# Designing a nanobody against a Mycobacteriales phosphodiesterase

Target phosphodiesterase: MSDKTTGQARPLIGYVTHEIAPQITPAPIGRAWMSEMRQGWPHRCLPMLIANQSGWEVRNRNAFTATWMGGDDRTNLMIAPDTRESGQFLPSSHFGYGILTWHLPMLFRTPPGYNLLVRGPANHPKDAISPLEGIVETDWSSSSFSMNWKFTREFMPVRFEVDEPICMIVPQRRAELEEFAPELRPIESDEELHRKHEFFLGSRGALGREQEAADGATGERVPWQGDYTRGRHSDGESGADDHQTRRRLRPFAAPQPEHRD

Starting nanobody binder, numbered sequentially: QVQLQESGGGLVQAGGSLRLSCTTSGLTSGLSMLSWFRQAPGEEREFVGAINWKSGRTDYADSVKGRFTISRDNAKNTFYLQMNSLKTEDTAVYYCAAQKQDWSYYPYTKVYWGQGTQVTVSS

Folding the sequences together gives this model.
Amino acid sequence: MSDKTTGQARPLIGYVTHEIAPQITPAPIGRAWMSEMRQGWPHRCLPMLIANQSGWEVRNRNAFTATWMGGDDRTNLMIAPDTRESGQFLPSSHFGYGILTWHLPMLFRTPPGYNLLVRGPANHPKDAISPLEGIVETDWSSSSFSMNWKFTREFMPVRFEVDEPICMIVPQRRAELEEFAPELRPIESDEELHRKHEFFLGSRGALGREQEAADGATGERVPWQGDYTRGRHSDGESGADDHQTRRRLRPFAAPQPEHRD
Amino acid sequence: QVQLQESGGGLVQAGGSLRLSCTTSGLTSGLSMLSWFRQAPGEEREFVGAINWKSGRTDYADSVKGRFTISRDNAKNTFYLQMNSLKTEDTAVYYCAAQKQDWSYYPYTKVYWGQGTQVTVSS
């Protein structure tokens, strides 16, 4: 028996419309470029790690290289797959204007009142091309969706590998953003917050001076304060009880046999 | 549906020239790009150059720019790769490829390949 999360899980359903489904999995915590940086410092940035894991990634099925020859015509995209066999999972030049489009053979359903944000993979920088975003009302829409990437440089070949993420999907409650009442205030209007922030600033300064004293001089940034990762203020006071240091999204379950016959 | 046949390969000395042909046949309407690739033994396939079917715009790999030229003979449904100032590094099997949009239920780019023709550049 599962331990109670209050209420049952919200369904996120992918209807597969082709005999071979695209690979879709929870987005991983790490990125290759983050591991390649000196001392792996990006792995100490909890906000980036949480963002990395905050959706499911659809992965490229056939490796190819694409080049935009400039101009607006659909015919200006060259797509060169690695294999000699044509694959219907290759993207197309559906819109022109240097837009590369995957037509995914899936239809998604979210619970009533939920949209699906379709975006590029989080923290996945790629040269000469950028992902485009869309929000689809997947609780009622019967259309398949596509993933678009816009070239930013002409005559620059762009490689997509097998299993490279090409999009990330994120369910979102419809109209939730409109429920917020944003306001700007001077920091001095909240004495408690102001004091905690000044404590934070002081702590960072002191850490930087300690590093200088120990090493002499360095071109590197001061080491990362760990308080946020621990869910604590710099003064030691606890933050949120439900602080997250990682996300544990459920994977898509395999297709099930028909309920009858 | 679209068939491609390369010809014109052979043996040539460094500094020489060679012209490859790619003849297209079948359901050729909707083709958008005609490309040349090459592959040396033990190496991955390498882009050589391409010509946009509609506009005639071309693109070439840096390694062949200024030496190779792609052209088309509309009357013969044939595309050419003119290779000048050949180097031993140009030795490979050369393939032509053509692409078009498949407008089936889930549109995608369909790519057709020829069988290849051997080019050998001796020193």

All structures and binding outcomes here are computed, not measured.

## Mutant 1

Q: The binder's CDR3 residue Gln99 hydrogen-bonds to the backbone of target Leu77 and Ile79. Which way does Gln99Gly shift predicted affinity?

A: Sharply downward, with no reliable complex modelled. Glycine has no side-chain amide to pair with this target strand, so a key anchor is probably lost.

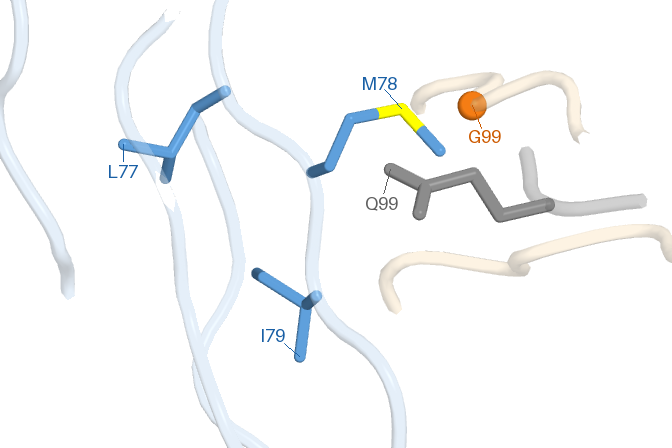
Gln99Gly near target Leu77, Met78 and Ile79, with the old side chain gray, the new one orange and target residues blue. The close-ups each come from a single predicted structure, whose polar contacts are dashed; some don't hold up in repeat predictions, and the text doesn't count them.

## Mutant 2

Q: CDR3's Thr109 rests on target Ile79 and hydrogen-bonds to the Pro91 backbone through both main chain and side chain. Would Thr109Val be preferred over the parent?

A: No, the parent is predicted to bind far better, and the mutant's placement is uncertain. Valine keeps threonine's shape but lacks its hydroxyl, suggesting that the side-chain bond matters.

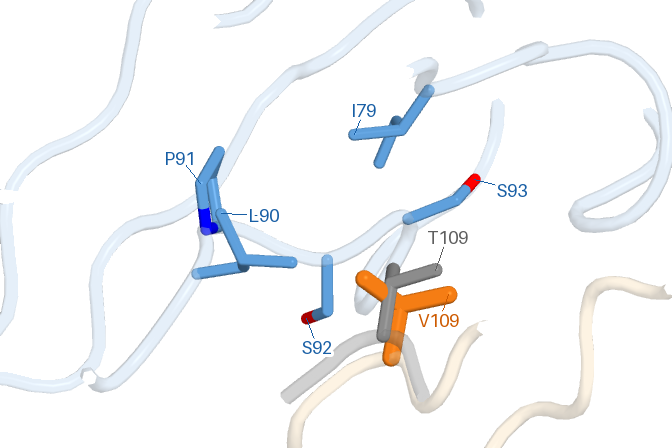
Thr109Val near target Ile79 and Pro91.

## Mutant 3

Q: CDR2's Ser55 has no steady target contact. How does Ser55Asp affect binding?

A: Favourably: predicted binding improves, and this becomes the parent. Aspartate reaches further and hydrogen-bonds to target Asn76, which probably outweighs the loss of binder Arg57's salt bridge to target Glu154.

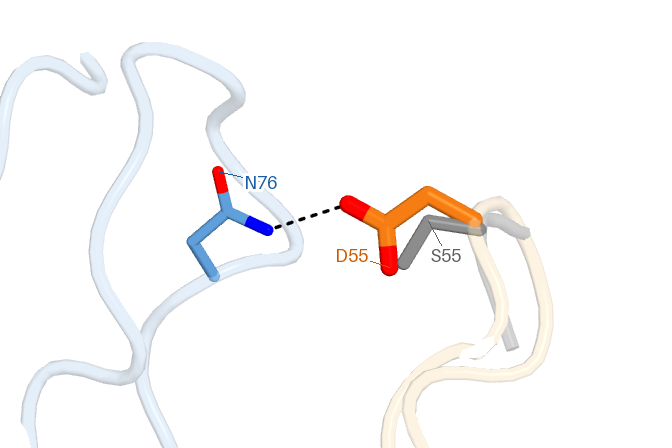
Ser55Asp beside target Asn76.

## Mutant 4

Q: In CDR2, Asn52 hydrogen-bonds to target Thr75, Arg57 bonds to the Met69 and Gly70 backbone, and Asp59 touches Phe155. Binder Gln99 holds the target strand. Does Asn52Glu + Arg57Val + Asp59Val + Gln99Leu hold on more tightly?

A: Seemingly not; its predicted grip loosens greatly, leaving no dependable model. Losing Gln99's amide might suffice, but the substitutions cannot be separated.

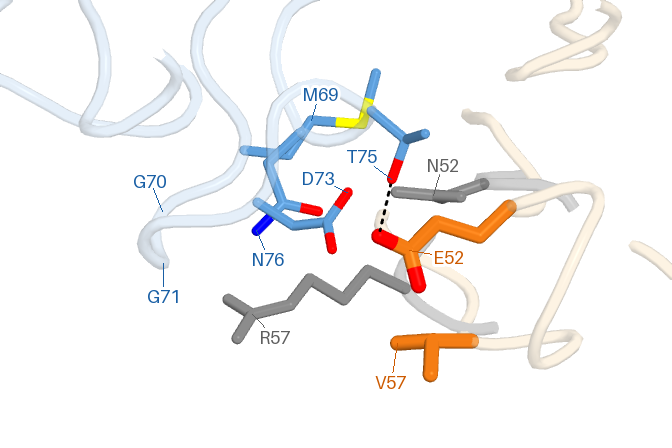
Asn52Glu + Arg57Val near target Met69, Gly70 and Thr75.

## Mutant 5

Q: Binder Arg57 bonds to the target backbone, while CDR3's Pro107, Tyr108 and Val111 lie against target His103, Gly87/Gln88 and Pro81, respectively. Would Arg57Tyr + Pro107Ile + Tyr108Arg + Val111Leu lose grip?

A: Yes, its grip is expected to loosen severely. No convincing complex emerges, so contacts cannot identify the cause.

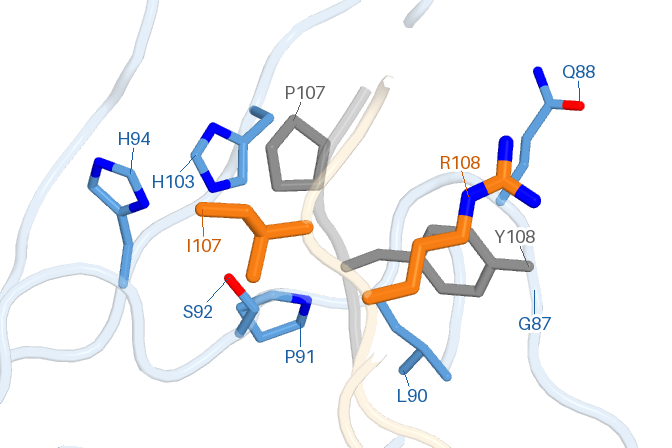
Pro107Ile + Tyr108Arg near target Gly87, Gln88 and His103.

## Mutant 6

Q: CDR1's Ser35 has no steady contact. In CDR3, Trp103 touches target His94, Tyr106 bonds to Thr17 and meets His103 and Pro105, and Tyr108 covers Gly87/Gln88. How would Ser35Ala + Trp103Arg + Tyr106Arg + Tyr108Asn change engagement?

A: Predicted engagement weakens greatly, and the binding orientation is unresolved. Removing three aromatic rings may sacrifice too much packing.

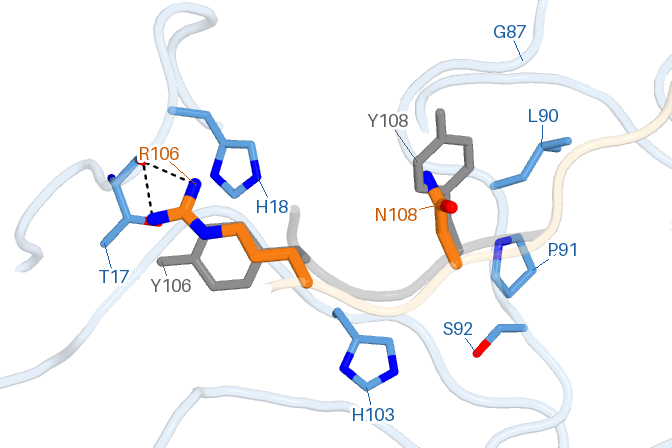
Tyr106Arg + Tyr108Asn near target Thr17, Gly87 and His103.

## Mutant 7

Q: CDR1's Met33 nestles against target Met69 and Met78. In CDR3, Trp103 touches target His94 and Tyr105 has no steady partner. Predict how Met33Pro + Trp103Thr + Tyr105Arg shifts affinity.

A: In neither direction; affinity is likely about unchanged, and the parent stays. Pro33 keeps both methionine contacts and adds target Leu77, while Thr103 and Arg105 make no steady contact. The tryptophan appears dispensable here.

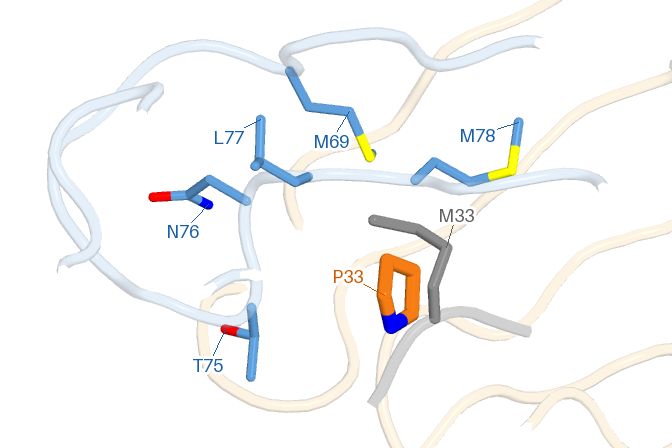
Met33Pro near target Met69, Leu77 and Met78.

## Mutant 8

Q: Binder Met33 touches target Met69 and Met78, CDR2's Trp53 has no steady contact, and Tyr108 covers target Gly87/Gln88. Would Met33Ile + Trp53Tyr + Tyr108Thr be preferred over the parent?

A: Yes, it is predicted to bind better and becomes the parent. Ile33 preserves the hydrophobic contacts, Tyr53 stays unengaged, and Thr108 hydrogen-bonds to the target backbone at Gly87 and Leu90. Those bonds plausibly help, though their contribution is not isolated.

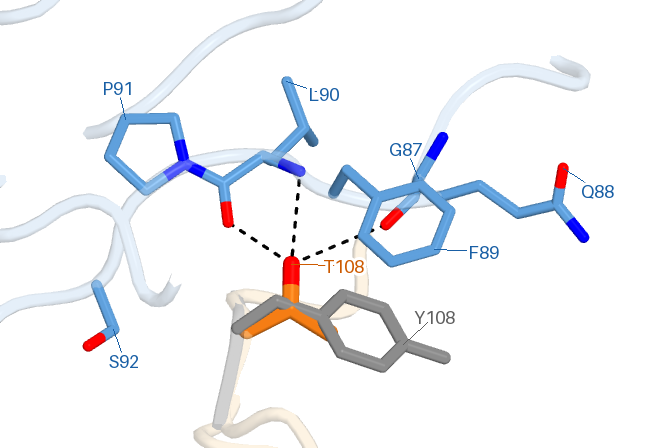
Tyr108Thr near target Gly87, Gln88 and Leu90.

## Mutant 9

Q: CDR2's Thr58 grazes target Met69 and Phe155, its neighbour Asp59 touches Phe155, and Gln99 bonds to the target strand. Characterise the effect of Thr58Tyr + Asp59Ala + Gln99Ile.

A: Very unfavourable: predicted binding suffers, with no trustworthy complex. Like glycine and leucine, isoleucine cannot replace Gln99's side-chain bonds, although the CDR2 substitutions may also contribute.

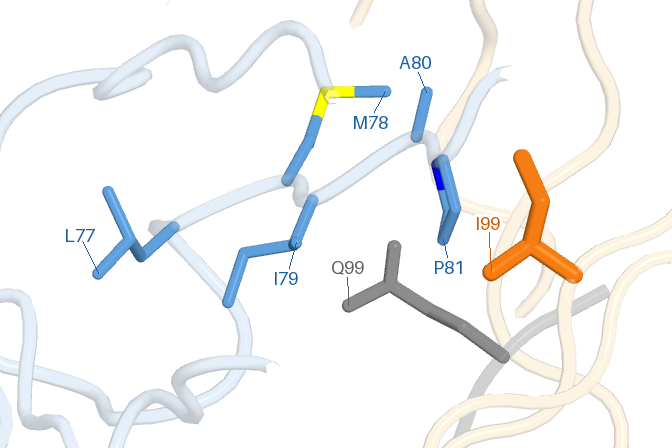
Gln99Ile beside target Leu77, Met78 and Ile79.

## Mutant 10

Q: Binder Trp103 now lies against target Arg74 and His94. Does Trp103Glu hold on more tightly?

A: Seemingly not; its predicted grip stays similar, and the parent is kept. Glu103 forms a salt bridge with target Arg74, perhaps just offsetting the lost ring packing and a lost bond from binder Thr108 to target Gly87.

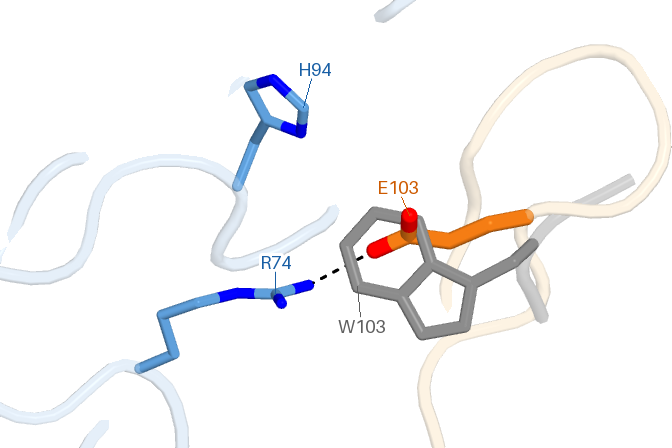
Trp103Glu near target Arg74 and His94.

## Mutant 11

Q: CDR1's Ser32 touches target Thr75, CDR2's Asn52 hydrogen-bonds to it, and Thr108 bonds to the target's Gly87 and Leu90 backbone. Would Ser32Lys + Asn52Phe + Thr108Glu lose grip?

A: Yes, drastically in the prediction, which finds no credible arrangement. Larger side chains may crowd Thr75, and neither Phe52 nor Glu108 offers the original side-chain hydrogen-bond donor.

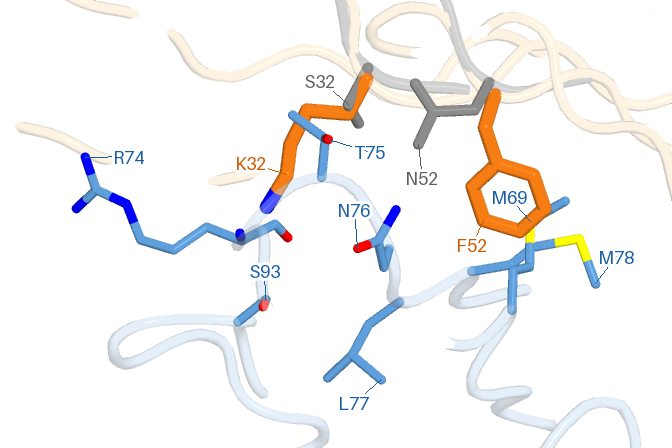
Ser32Lys + Asn52Phe near target Thr75 and Asn76, with the mutant laid onto the parent's pose.

## Mutant 12

Q: CDR3's Gln101 rests against target Ser92. How would Gln101Asn change engagement?

A: It weakens predicted engagement. Asn101 only brushes target Arg74, Thr75 and Ser93, while binder Tyr106 loses contact with Pro105 and its bond to the Thr17 backbone. In this parent, the shorter amide apparently finds no firm partner.

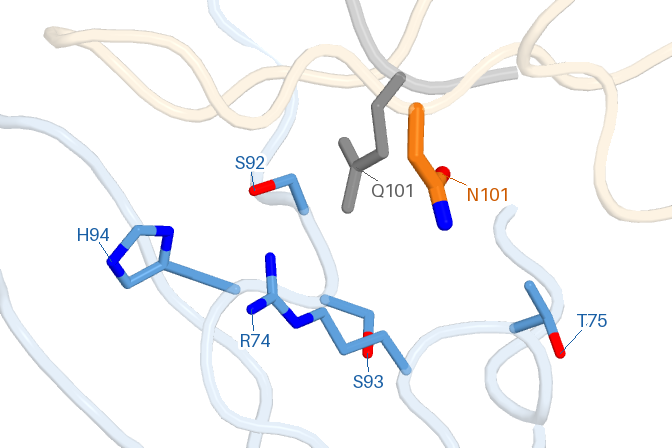
Gln101Asn near target Arg74, Thr75, Ser92 and Ser93.

## Mutant 13

Q: In CDR1, Ser32 touches target Thr75, Ile33 meets Met69 and Met78, and Ser35 grazes Met78. CDR3's Pro107 touches target His103. Which way does Ser32Thr + Ile33Ala + Ser35Asn + Pro107Ile shift affinity?

A: Downward; affinity likely drops steeply. Thr32 and Ile107 keep their partners and Asn35 remains marginal, but Ala33 no longer reaches target Met69. Framework Phe47 also loses target Met78, and binder Asp55 loses Asn76. Thinner packing on the methionines is one possible cause.

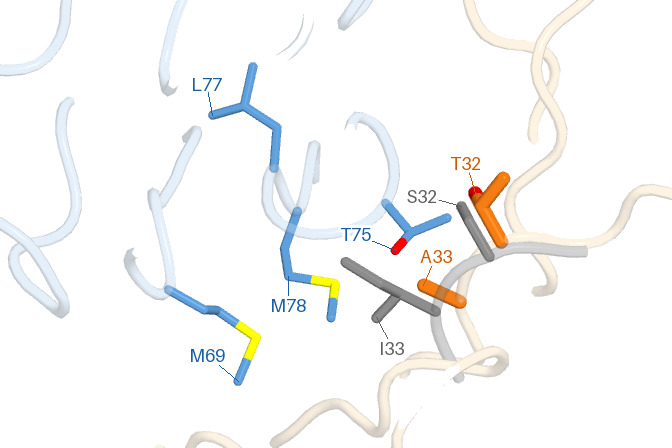
Ser32Thr + Ile33Ala near target Met69, Thr75 and Met78.

## Mutant 14

Q: Binder Arg57 bonds to and rests on target Met69, Trp103 meets Arg74 and His94, and Thr108 bonds to Gly87 and Leu90. Would Arg57Ile + Trp103Asp + Thr108Asn be preferred over the parent?

A: No, the parent is predicted to bind better. Asp103 gains a salt bridge to target Arg74, but Ile57 trades Met69 for Phe155, and Asn108 bonds only to Gly87. The lost backbone bonds may outweigh the charge pairing.

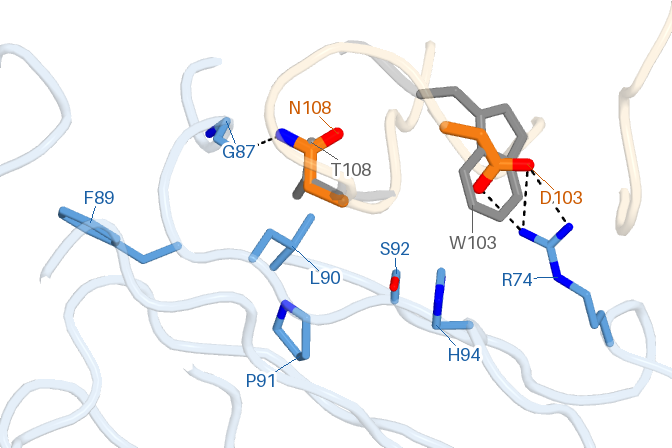
Trp103Asp + Thr108Asn near target Arg74, Gly87 and Leu90.

## Mutant 15

Q: Binder Asp59 touches target Phe155, Val111 touches Pro81, and Tyr106 bonds to Thr17 amid His18, Phe89 and Pro105. Characterise the effect of Asp59Gly + Tyr106His + Val111Ala.

A: Strongly unfavourable: predicted binding suffers, and the docking is uncertain. All three side chains shrink, probably costing packing, and histidine may fall short of target Thr17.

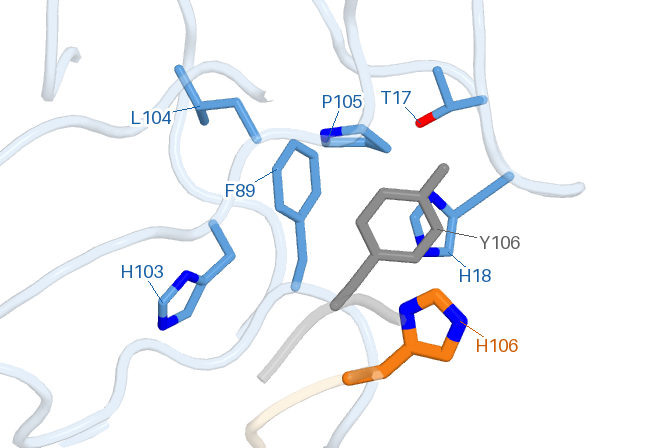
Tyr106His near target Thr17, His18, Phe89 and Pro105.

## Mutant 16

Q: In CDR3, Gln101 touches target Ser92, Trp103 meets Arg74 and His94, and Ser104 and Tyr105 lack steady contacts. Does Gln101Asn + Trp103Glu + Ser104Gly + Tyr105Glu hold on more tightly?

A: Seemingly yes, by prediction, and it becomes the parent. Asn101 hydrogen-bonds to target Arg74's backbone while Glu103 pairs with its charge. Gly104 and Glu105 make no steady contact. Alone, Gln101Asn was unfavourable and Trp103Glu neutral, so the gain seems to depend on context, perhaps with glycine letting the loop settle around Arg74.

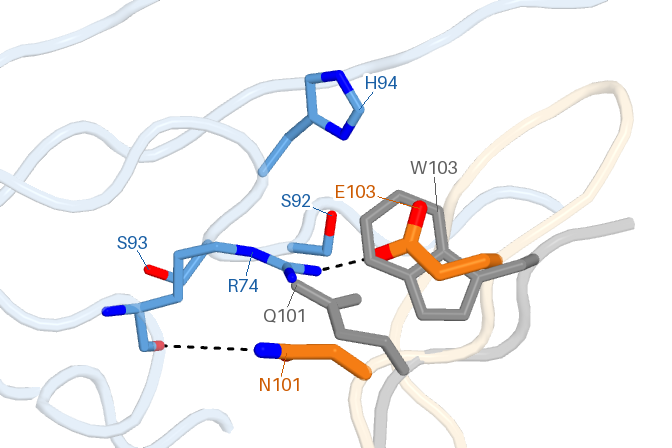
Gln101Asn + Trp103Glu near target Arg74, Ser92 and His94.

## Mutant 17

Q: Binder Pro107 lies against target His94 and His103. Would Pro107Gly lose grip?

A: No, its predicted grip stays about the same, and the parent is retained. Gly107 only skims the target, but binder Asp102 gains a salt bridge to target Arg74 and hydrogen bonds to Ser92 and His94, possibly compensating.

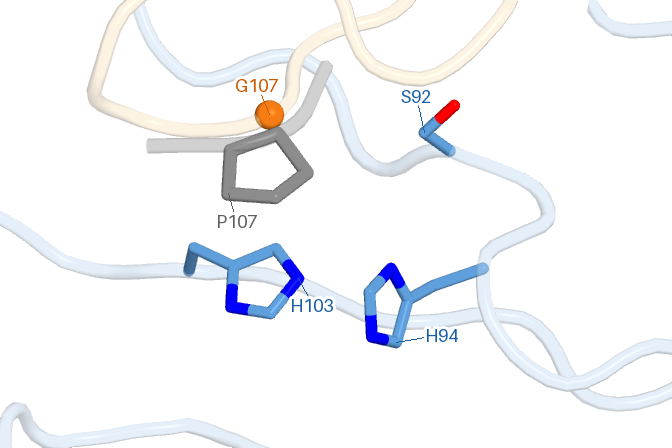
Pro107Gly near target Ser92, His94 and His103.

## What this target wants

The best design is mutant 16, confidently modelled and predicted to bind far better than the start. It carries Met33Ile + Trp53Tyr + Ser55Asp + Gln101Asn + Trp103Glu + Ser104Gly + Tyr105Glu + Tyr108Thr.

Final sequence: QVQLQESGGGLVQAGGSLRLSCTTSGLTSGLSILSWFRQAPGEEREFVGAINYKDGRTDYADSVKGRFTISRDNAKNTFYLQMNSLKTEDTAVYYCAAQKNDEGEYPTTKVYWGQGTQVTVSS

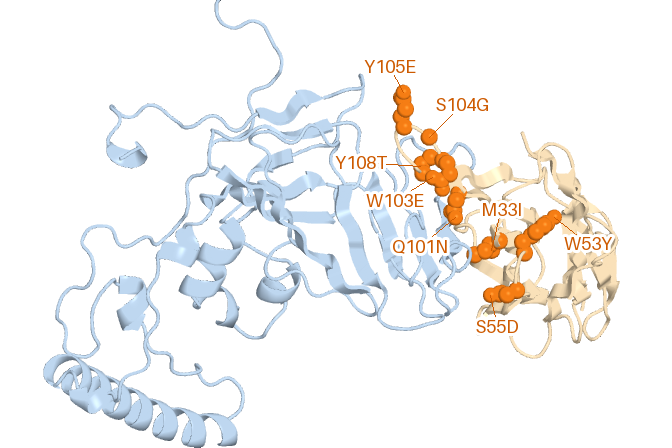
The final complex, with the target pale blue, the binder pale orange and side chains differing from the start as orange spheres.

The predictions favour polar side chains that bond to the target's backbone, most clearly binder Gln99 at Leu77 and Ile79, and Thr109 at Pro91. They also favour binder Asp55 for target Asn76.

On evidence from combined substitutions, they favour keeping binder Asn52 at target Thr75, Arg57 at Met69, Thr108 at Leu90, and Tyr106 between Thr17 and Pro105. Binder position 33 suits a nonpolar side chain that reaches both Met69 and Met78. Target Arg74 is best met by Asn101 and Glu103 together, in a loop carrying Gly104 and Glu105.

The predictions argue against removing the hydrogen-bonding groups at binder positions 99 and 109 and, less certainly, against bulk near target Thr75 or smaller side chains at binder positions 106 and 111. Adding a salt bridge alone is not enough to improve predicted binding.